Interviewer: What surface does this binder cover?

Designer: A long helical face of an ESAT-6-like protein from Eubacteriales, where nonpolar side chains lie between polar and charged ones.

Interviewer: The target sequence is: MSDFTVSINDLKTKVDSLRQLNAQFKSQINELEGTEANLNGMWEGQARESFHNAFASDKVQMDNFYNAVEVYAQRLEAIAARYAQAEATNVEIANERTYK

The starting minibinder, 91 residues long, is: ERERRRRSRSRSADRRQRRRAADRLLKLLATLLELSENAQIIMRVMSELLSIVENASGGDLDEEIRKIKKYKAEIHAIMERFERIFRRISD

In silico complex, binder last:
Amino acid sequence: MSDFTVSINDLKTKVDSLRQLNAQFKSQINELEGTEANLNGMWEGQARESFHNAFASDKVQMDNFYNAVEVYAQRLEAIAARYAQAEATNVEIANERTYK
Amino acid sequence: ERERRRRSRSRSADRRQRRRAADRLLKLLATLLELSENAQIIMRVMSELLSIVENASGGDLDEEIRKIKKYKAEIHAIMERFERIFRRISD
């Protein structure tokens, strides 16, 4: 019981850390986009267009990564909530038997 | 003599323009490298979280854990896709 509870609290703390790392990743995507926009304005011709198209594709994948990591964190939070709910139910059942 | 000076000034301006573009490209590549490193850290933290859930579970959540493992593999594949694009940009 206490080992299980400690693992759940540790899970919640690490999920928060994951979401903070993901927020930093998103901020870096925004910085990268700004840098590419500046570079795109400095180039000319087909090389500019080819580079920009490749970057746009890369940004889509970076955004997909960010969004998918958020969903991953949400799914882990749901697991933690299920463990906490199951634990509360077990305590309630035990209390009902004792507490008349 | 005047034509040589004008060509020299034009070449100097062209060199400064190319240097500024090169500096921006280097900044872009440095930021991409940091993103790749951070993505790898994120994947490690996700793996640690999965291990915590696996060790805490007595089997009650095997189905949910299986789904999370599949989703983690999908996220890893996304990371590999943008890292391949990064290599193309670095060339």

How should we read the results?

Designer: Every structure and effect on binding here is computed, not measured. The binder uses two helices joined by a loop, and each variant is made from, and compared with, the running best. Substitutions are in the binder; the residues they contact are the target's.

Interviewer: A56, at the end of helix 1, only grazes target F4, S7 and Y83. What does A56V do?

Designer: It is predicted to be advantageous and becomes the running best. Valine settles against Y83, and that added nonpolar contact probably outweighs some packing lost elsewhere.

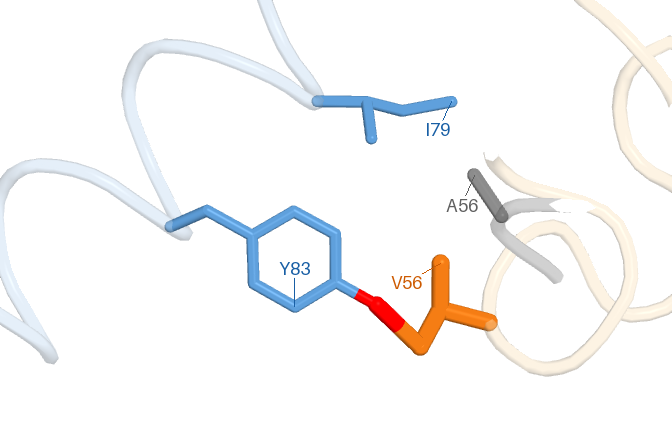
A56V near target I79 and Y83, with the old side chain gray, the new one orange and target residues blue. Only one of the repeated predictions is pictured each time, with dashes for its possible hydrogen bonds; the discussion ignores those that don't recur across predictions.

Interviewer: In helix 2, E64 forms a salt bridge with target R75, and R81 with D58. What about E64Q with R81Y?

Designer: The pair is predicted to be tolerated, without gain, and is not kept. Both bridges go, but tyrosine hydrogen-bonds to D58 and rests against Q61, perhaps compensating.

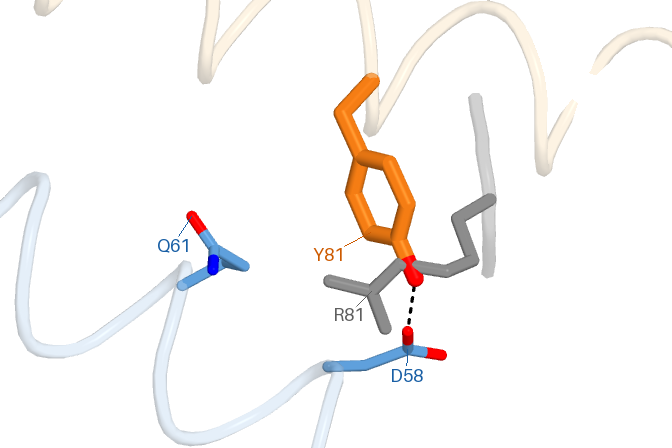
R81Y with target D58 and Q61.

Interviewer: T31 in helix 1 touches target E31 and L32, while I65 in helix 2 has no stable partner. And T31K with I65W?

Designer: The prediction is neutral, so the running best stands. Lysine bridges to E31 and tryptophan meets Y72, so extra contacts alone need not improve a design.

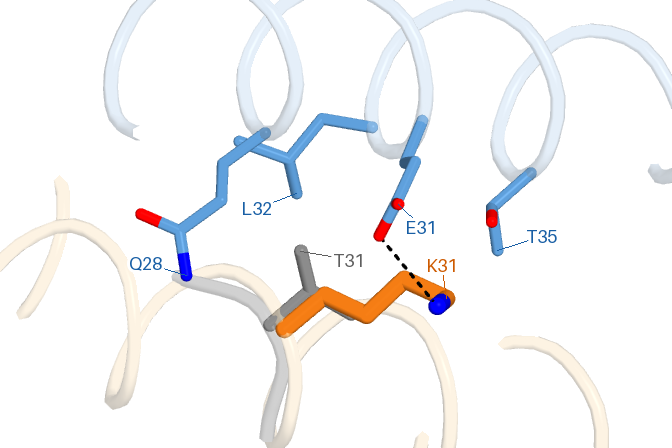
T31K with target Q28, E31, L32 and T35.

Interviewer: Loop residue S57 has no lasting target contact. How does S57D fare?

Designer: It is predicted to be tolerated and is left behind. Aspartate finds no partner either, which probably explains the lack of change.

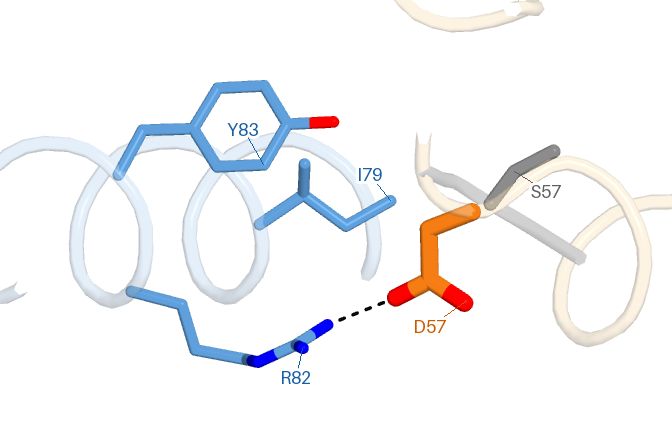
S57D near target I79, R82 and Y83.

Interviewer: In helix 1, L25 touches target L39, and I42 nestles among L21, F25, F65 and V69. What of L25F with I42E?

Designer: That variant is predicted to be severely damaging. Phenylalanine adds target M42 and W43, but glutamate gives up the nonpolar cluster for Q24 and the F25 backbone. The cost of burying a charge is the likely cause, though neither substitution is isolated.

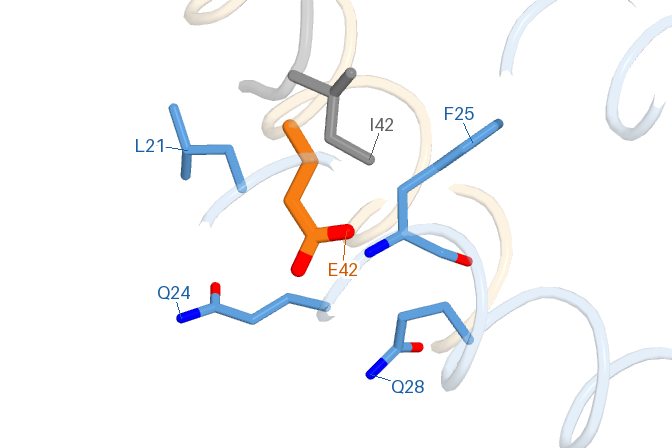
I42E with target L21, Q24, F25 and Q28.

Interviewer: V45 in helix 1 contacts target L18 and L21. In helix 2, E74 lacks a steady partner and R81 pairs with D58. What follows from V45A, E74Q and R81H?

Designer: Together they are predicted to be damaging. Alanine hardly reaches the leucines, glutamine only brushes Q61, and histidine loses the bridge. Lost packing, lost charge pairing or both could be responsible.

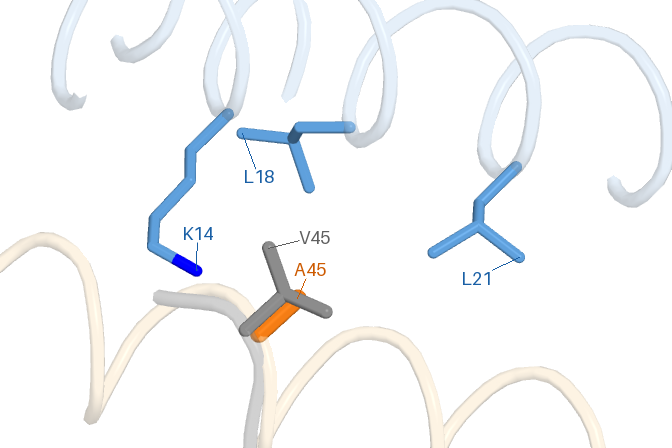
V45A with target K14, L18 and L21.

Interviewer: E34 in helix 1 just brushes target Q28. What about E34R?

Designer: It is predicted to be tolerated, but is not adopted. Arginine forms a salt bridge with E31, possibly worth little because water competes for exposed charges.

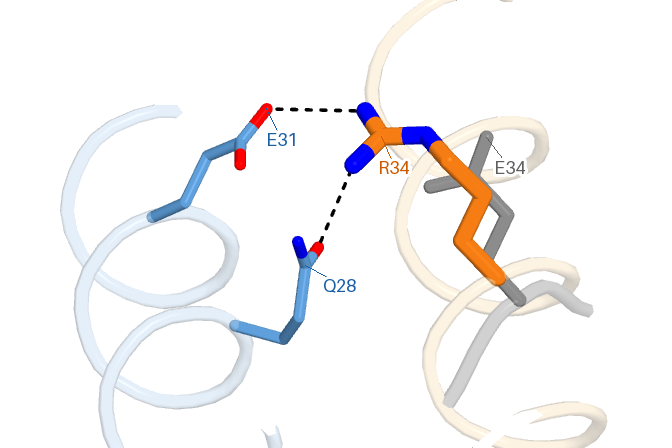
E34R with target Q28 and E31.

Interviewer: Suppose E34A, beside target Q28, accompanies I42M, in the cluster around F25 and F65?

Designer: The predicted effect is neutral, and neither is kept. Alanine still grazes Q28. Methionine retains L21, F25 and F65 while trading V69 for L18 and N22, suggesting that a flexible nonpolar chain also fits here.

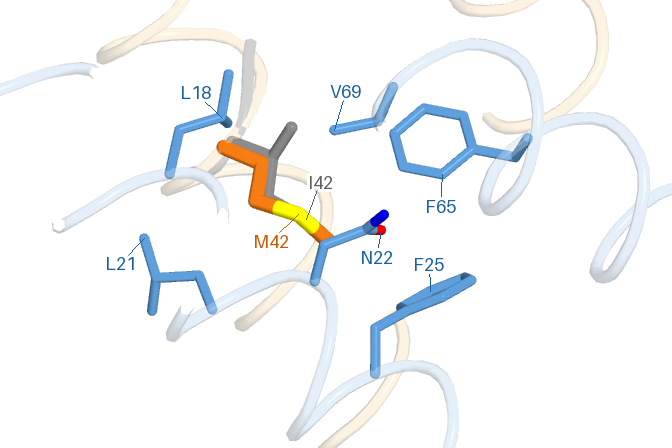
I42M with target L18, L21, N22, F25, F65 and V69.

Interviewer: L35 in helix 1 lies against target F25, Q28, I29 and M62. Binder I42 fills its cluster, and loop D60 has no regular partner. What do L35G, I42L and D60E do?

Designer: They are predicted to be highly damaging. The binder shifts: glycine loses the old packing, leucine moves to K14, S17 and L18, and glutamate reaches I79 and R82. Glycine removes a side chain and tends to destabilize helices, making it a plausible but unproven culprit.

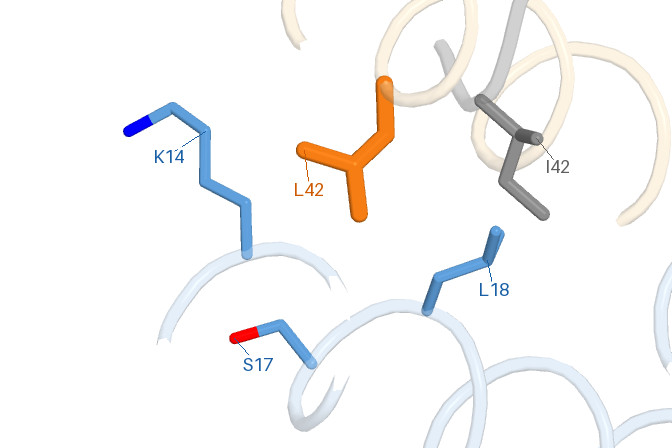
I42L with target K14, S17 and L18.

Interviewer: I75 in helix 2 leans on target F65. And I75R?

Designer: This substitution is predicted to be damaging. Arginine loses F65 and scarcely meets Y72, probably because its charged tip suits this nonpolar patch poorly.

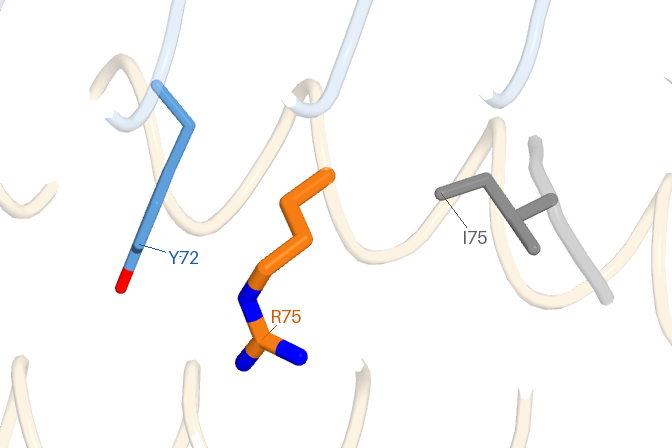
I75R with target Y72.

Interviewer: Loop L61 grazes target I79. In helix 2, I65 has no stable contact and F82 skims D58. How about L61I, I65R and F82R?

Designer: The combination is predicted to be damaging. Binder R82 bridges to D58 and touches F55, while the other two find no steady partner. These contacts do not readily explain the decline.

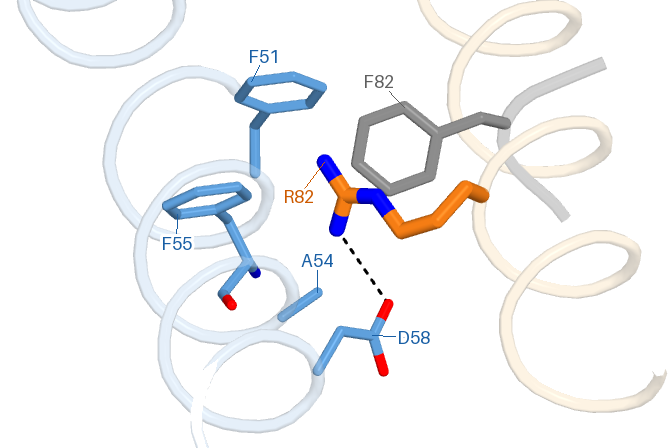
F82R with target F51, A54, F55 and D58.

Interviewer: From that same light contact with target D58, what does F82Y do alone?

Designer: It is predicted to be tolerated, leaving the running best unchanged. Tyrosine meets F51 and F55 and hydrogen-bonds to D58. The cost of taking its hydroxyl out of water may cancel the benefit.

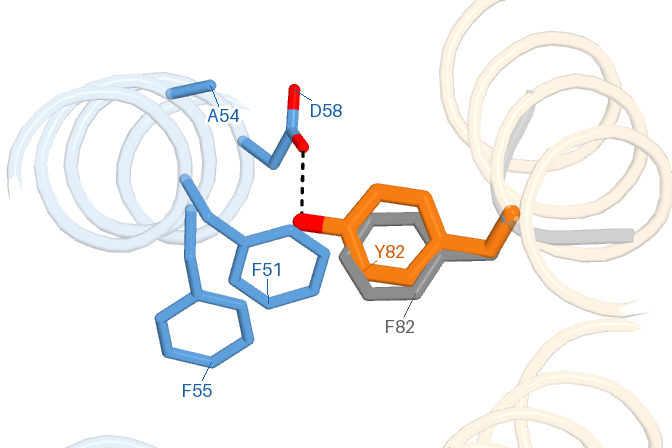
F82Y with target F51, A54, F55 and D58.

Interviewer: E48 in helix 1 hardly reaches target K14, and I68 in helix 2 rests on Y72. What about E48Y with I68Y?

Designer: The pair is predicted to be neutral and is set aside. Binder Y48 touches K14 and hydrogen-bonds to D10, while Y68 moves to F65 and V69. Losses elsewhere, including binder M46's backbone hydrogen bond to Y72, may offset this.

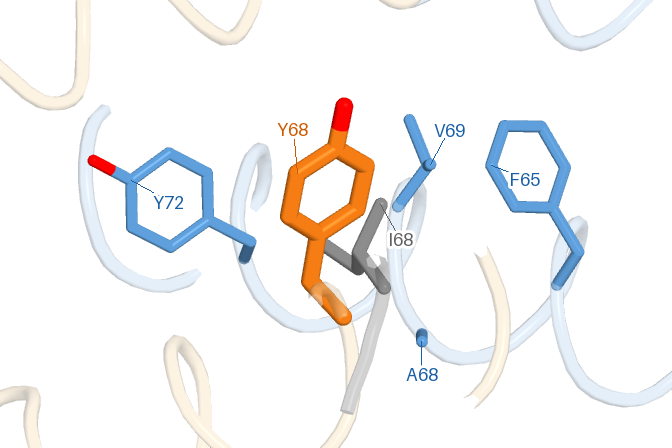
I68Y with target F65, A68, V69 and Y72.

Interviewer: I52, late in helix 1, contacts target L11 and K14. What happens with I52M?

Designer: Methionine is predicted to be advantageous and joins A56V in the running best. It lies against D10 and L11; its longer, unbranched chain may follow that surface more easily.

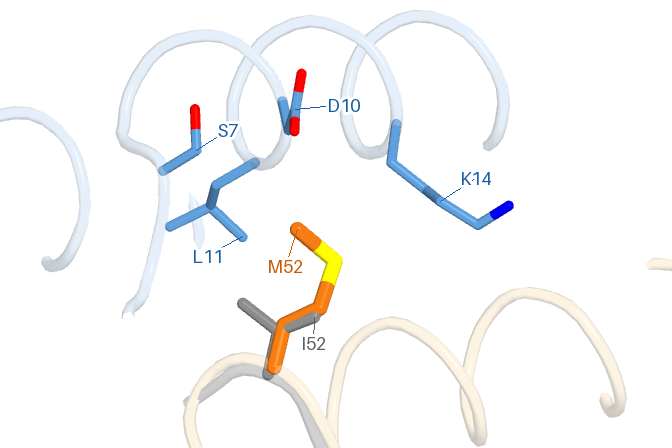
I52M with target S7, D10, L11 and K14.

Interviewer: Binder E34 still only skims target Q28. How does E34R fare on this background?

Designer: Again it is predicted to be tolerated and is not retained. The E31 bridge returns and binder L35 loses M62. This charge pair seems to offer little net benefit.

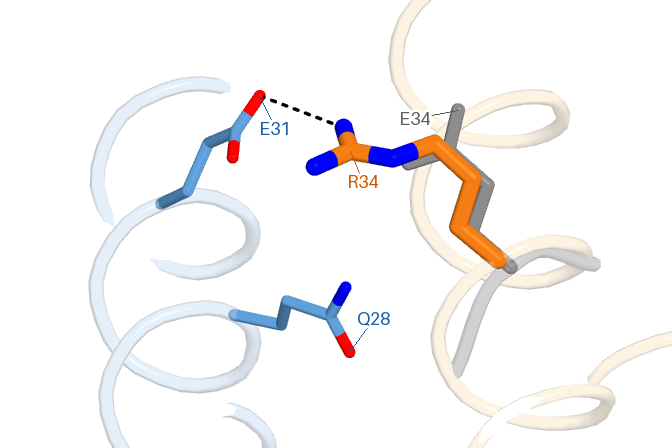
E34R beside target Q28 and E31.

Interviewer: R24 in helix 1 touches target L39 and M42, while I68 now contacts F65, A68, V69 and Y72. And R24L with I68L?

Designer: Together they are predicted to be advantageous, and both carry forward. Binder L24 meets N38 and L39, L68 meets Y72 and R75, and D60 gains a hydrogen bond to Y83. Leucine may suit the surface at L39 better than arginine, but the credit cannot be divided.

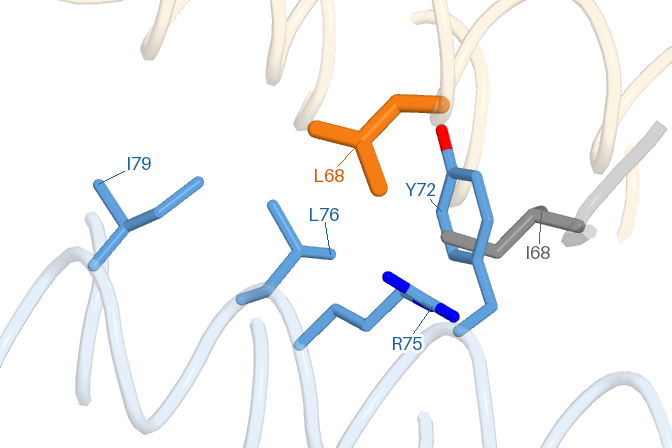
I68L with target Y72, R75, L76 and I79.

Interviewer: Binder E34 brushes Q28, M52 covers D10, L11 and K14, and I89, late in helix 2, touches F51. What of E34G, M52Q and I89L?

Designer: The set is predicted to be tolerated, with no improvement to keep. Glycine stays near Q28 and leucine retains F51. Glutamine hydrogen-bonds to D10, perhaps making up for methionine's packing.

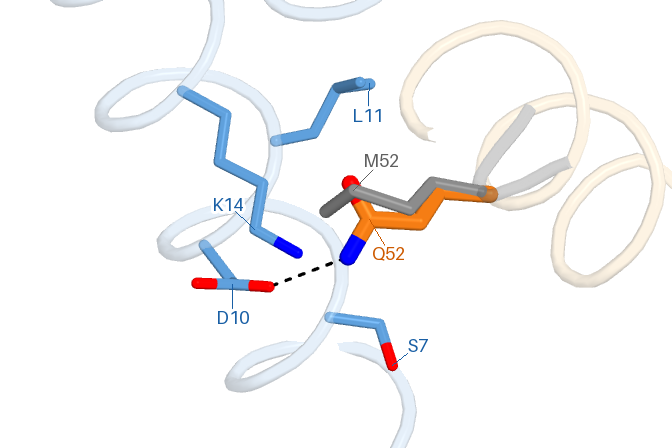
M52Q with target S7, D10, L11 and K14.

Interviewer: In helix 1, L28 contacts target L32, T35, E36 and F51. V45 touches K14, L18 and L21, and M46 meets L18, V69 and Y72. What about L28I, V45I and M46L?

Designer: This variant is predicted to be advantageous and becomes the running best. Binder I28 adds L39, I45 keeps K14 and L18, and L46 keeps L18 and Y72. Binder K27 also gains a bridge to E31. A better overall fit seems likely, though no single substitution can claim it.

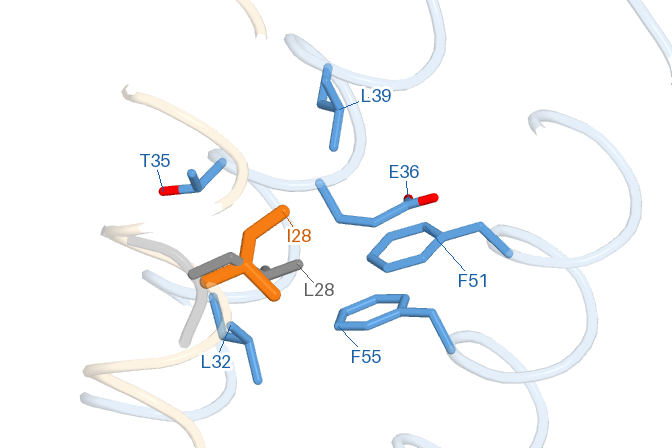
L28I with target L32, T35, E36, L39, F51 and F55.

Interviewer: Which design is best overall?

Designer: The one combining R24L, L28I, V45I, M46L, I52M, A56V and I68L. Against the start, that set is predicted to be strongly advantageous, with a confidently modelled interface.

Its sequence is: ERERRRRSRSRSADRRQRRRAADLLLKILATLLELSENAQIIMRILSELLSMVENVSGGDLDEEIRKLKKYKAEIHAIMERFERIFRRISD

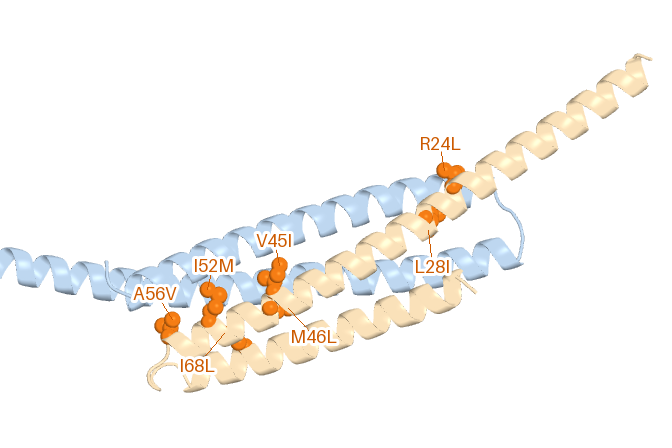
The final complex, with the target pale blue, the binder pale orange and side chains that differ from the start as orange spheres.

Interviewer: What does this target want from a binder?

Designer: The predictions favor a continuous nonpolar face. At its center, binder L35 and I42 cover target F25, while I42 and I75 cover F65. Substantial aliphatic side chains appear to suit these positions, with methionine also accepted at 42. Binder I45, L46 and L49 continue the strip over target L18.

Toward one end, the predictions favor methionine over isoleucine at 52, and valine at 56 against target Y83. Leucine at 68, facing Y72, is supported only in combination, as are leucine at 24 and isoleucine at 28 around L39 at the other end. Position 82 accepts phenylalanine or tyrosine, and peripheral position 34 is permissive.

They argue against charge at 75 and, less directly, against charge at 42 or very small residues at 35 and 45. Extra salt bridges along the edge generally bring little predicted benefit compared with refining the nonpolar fit.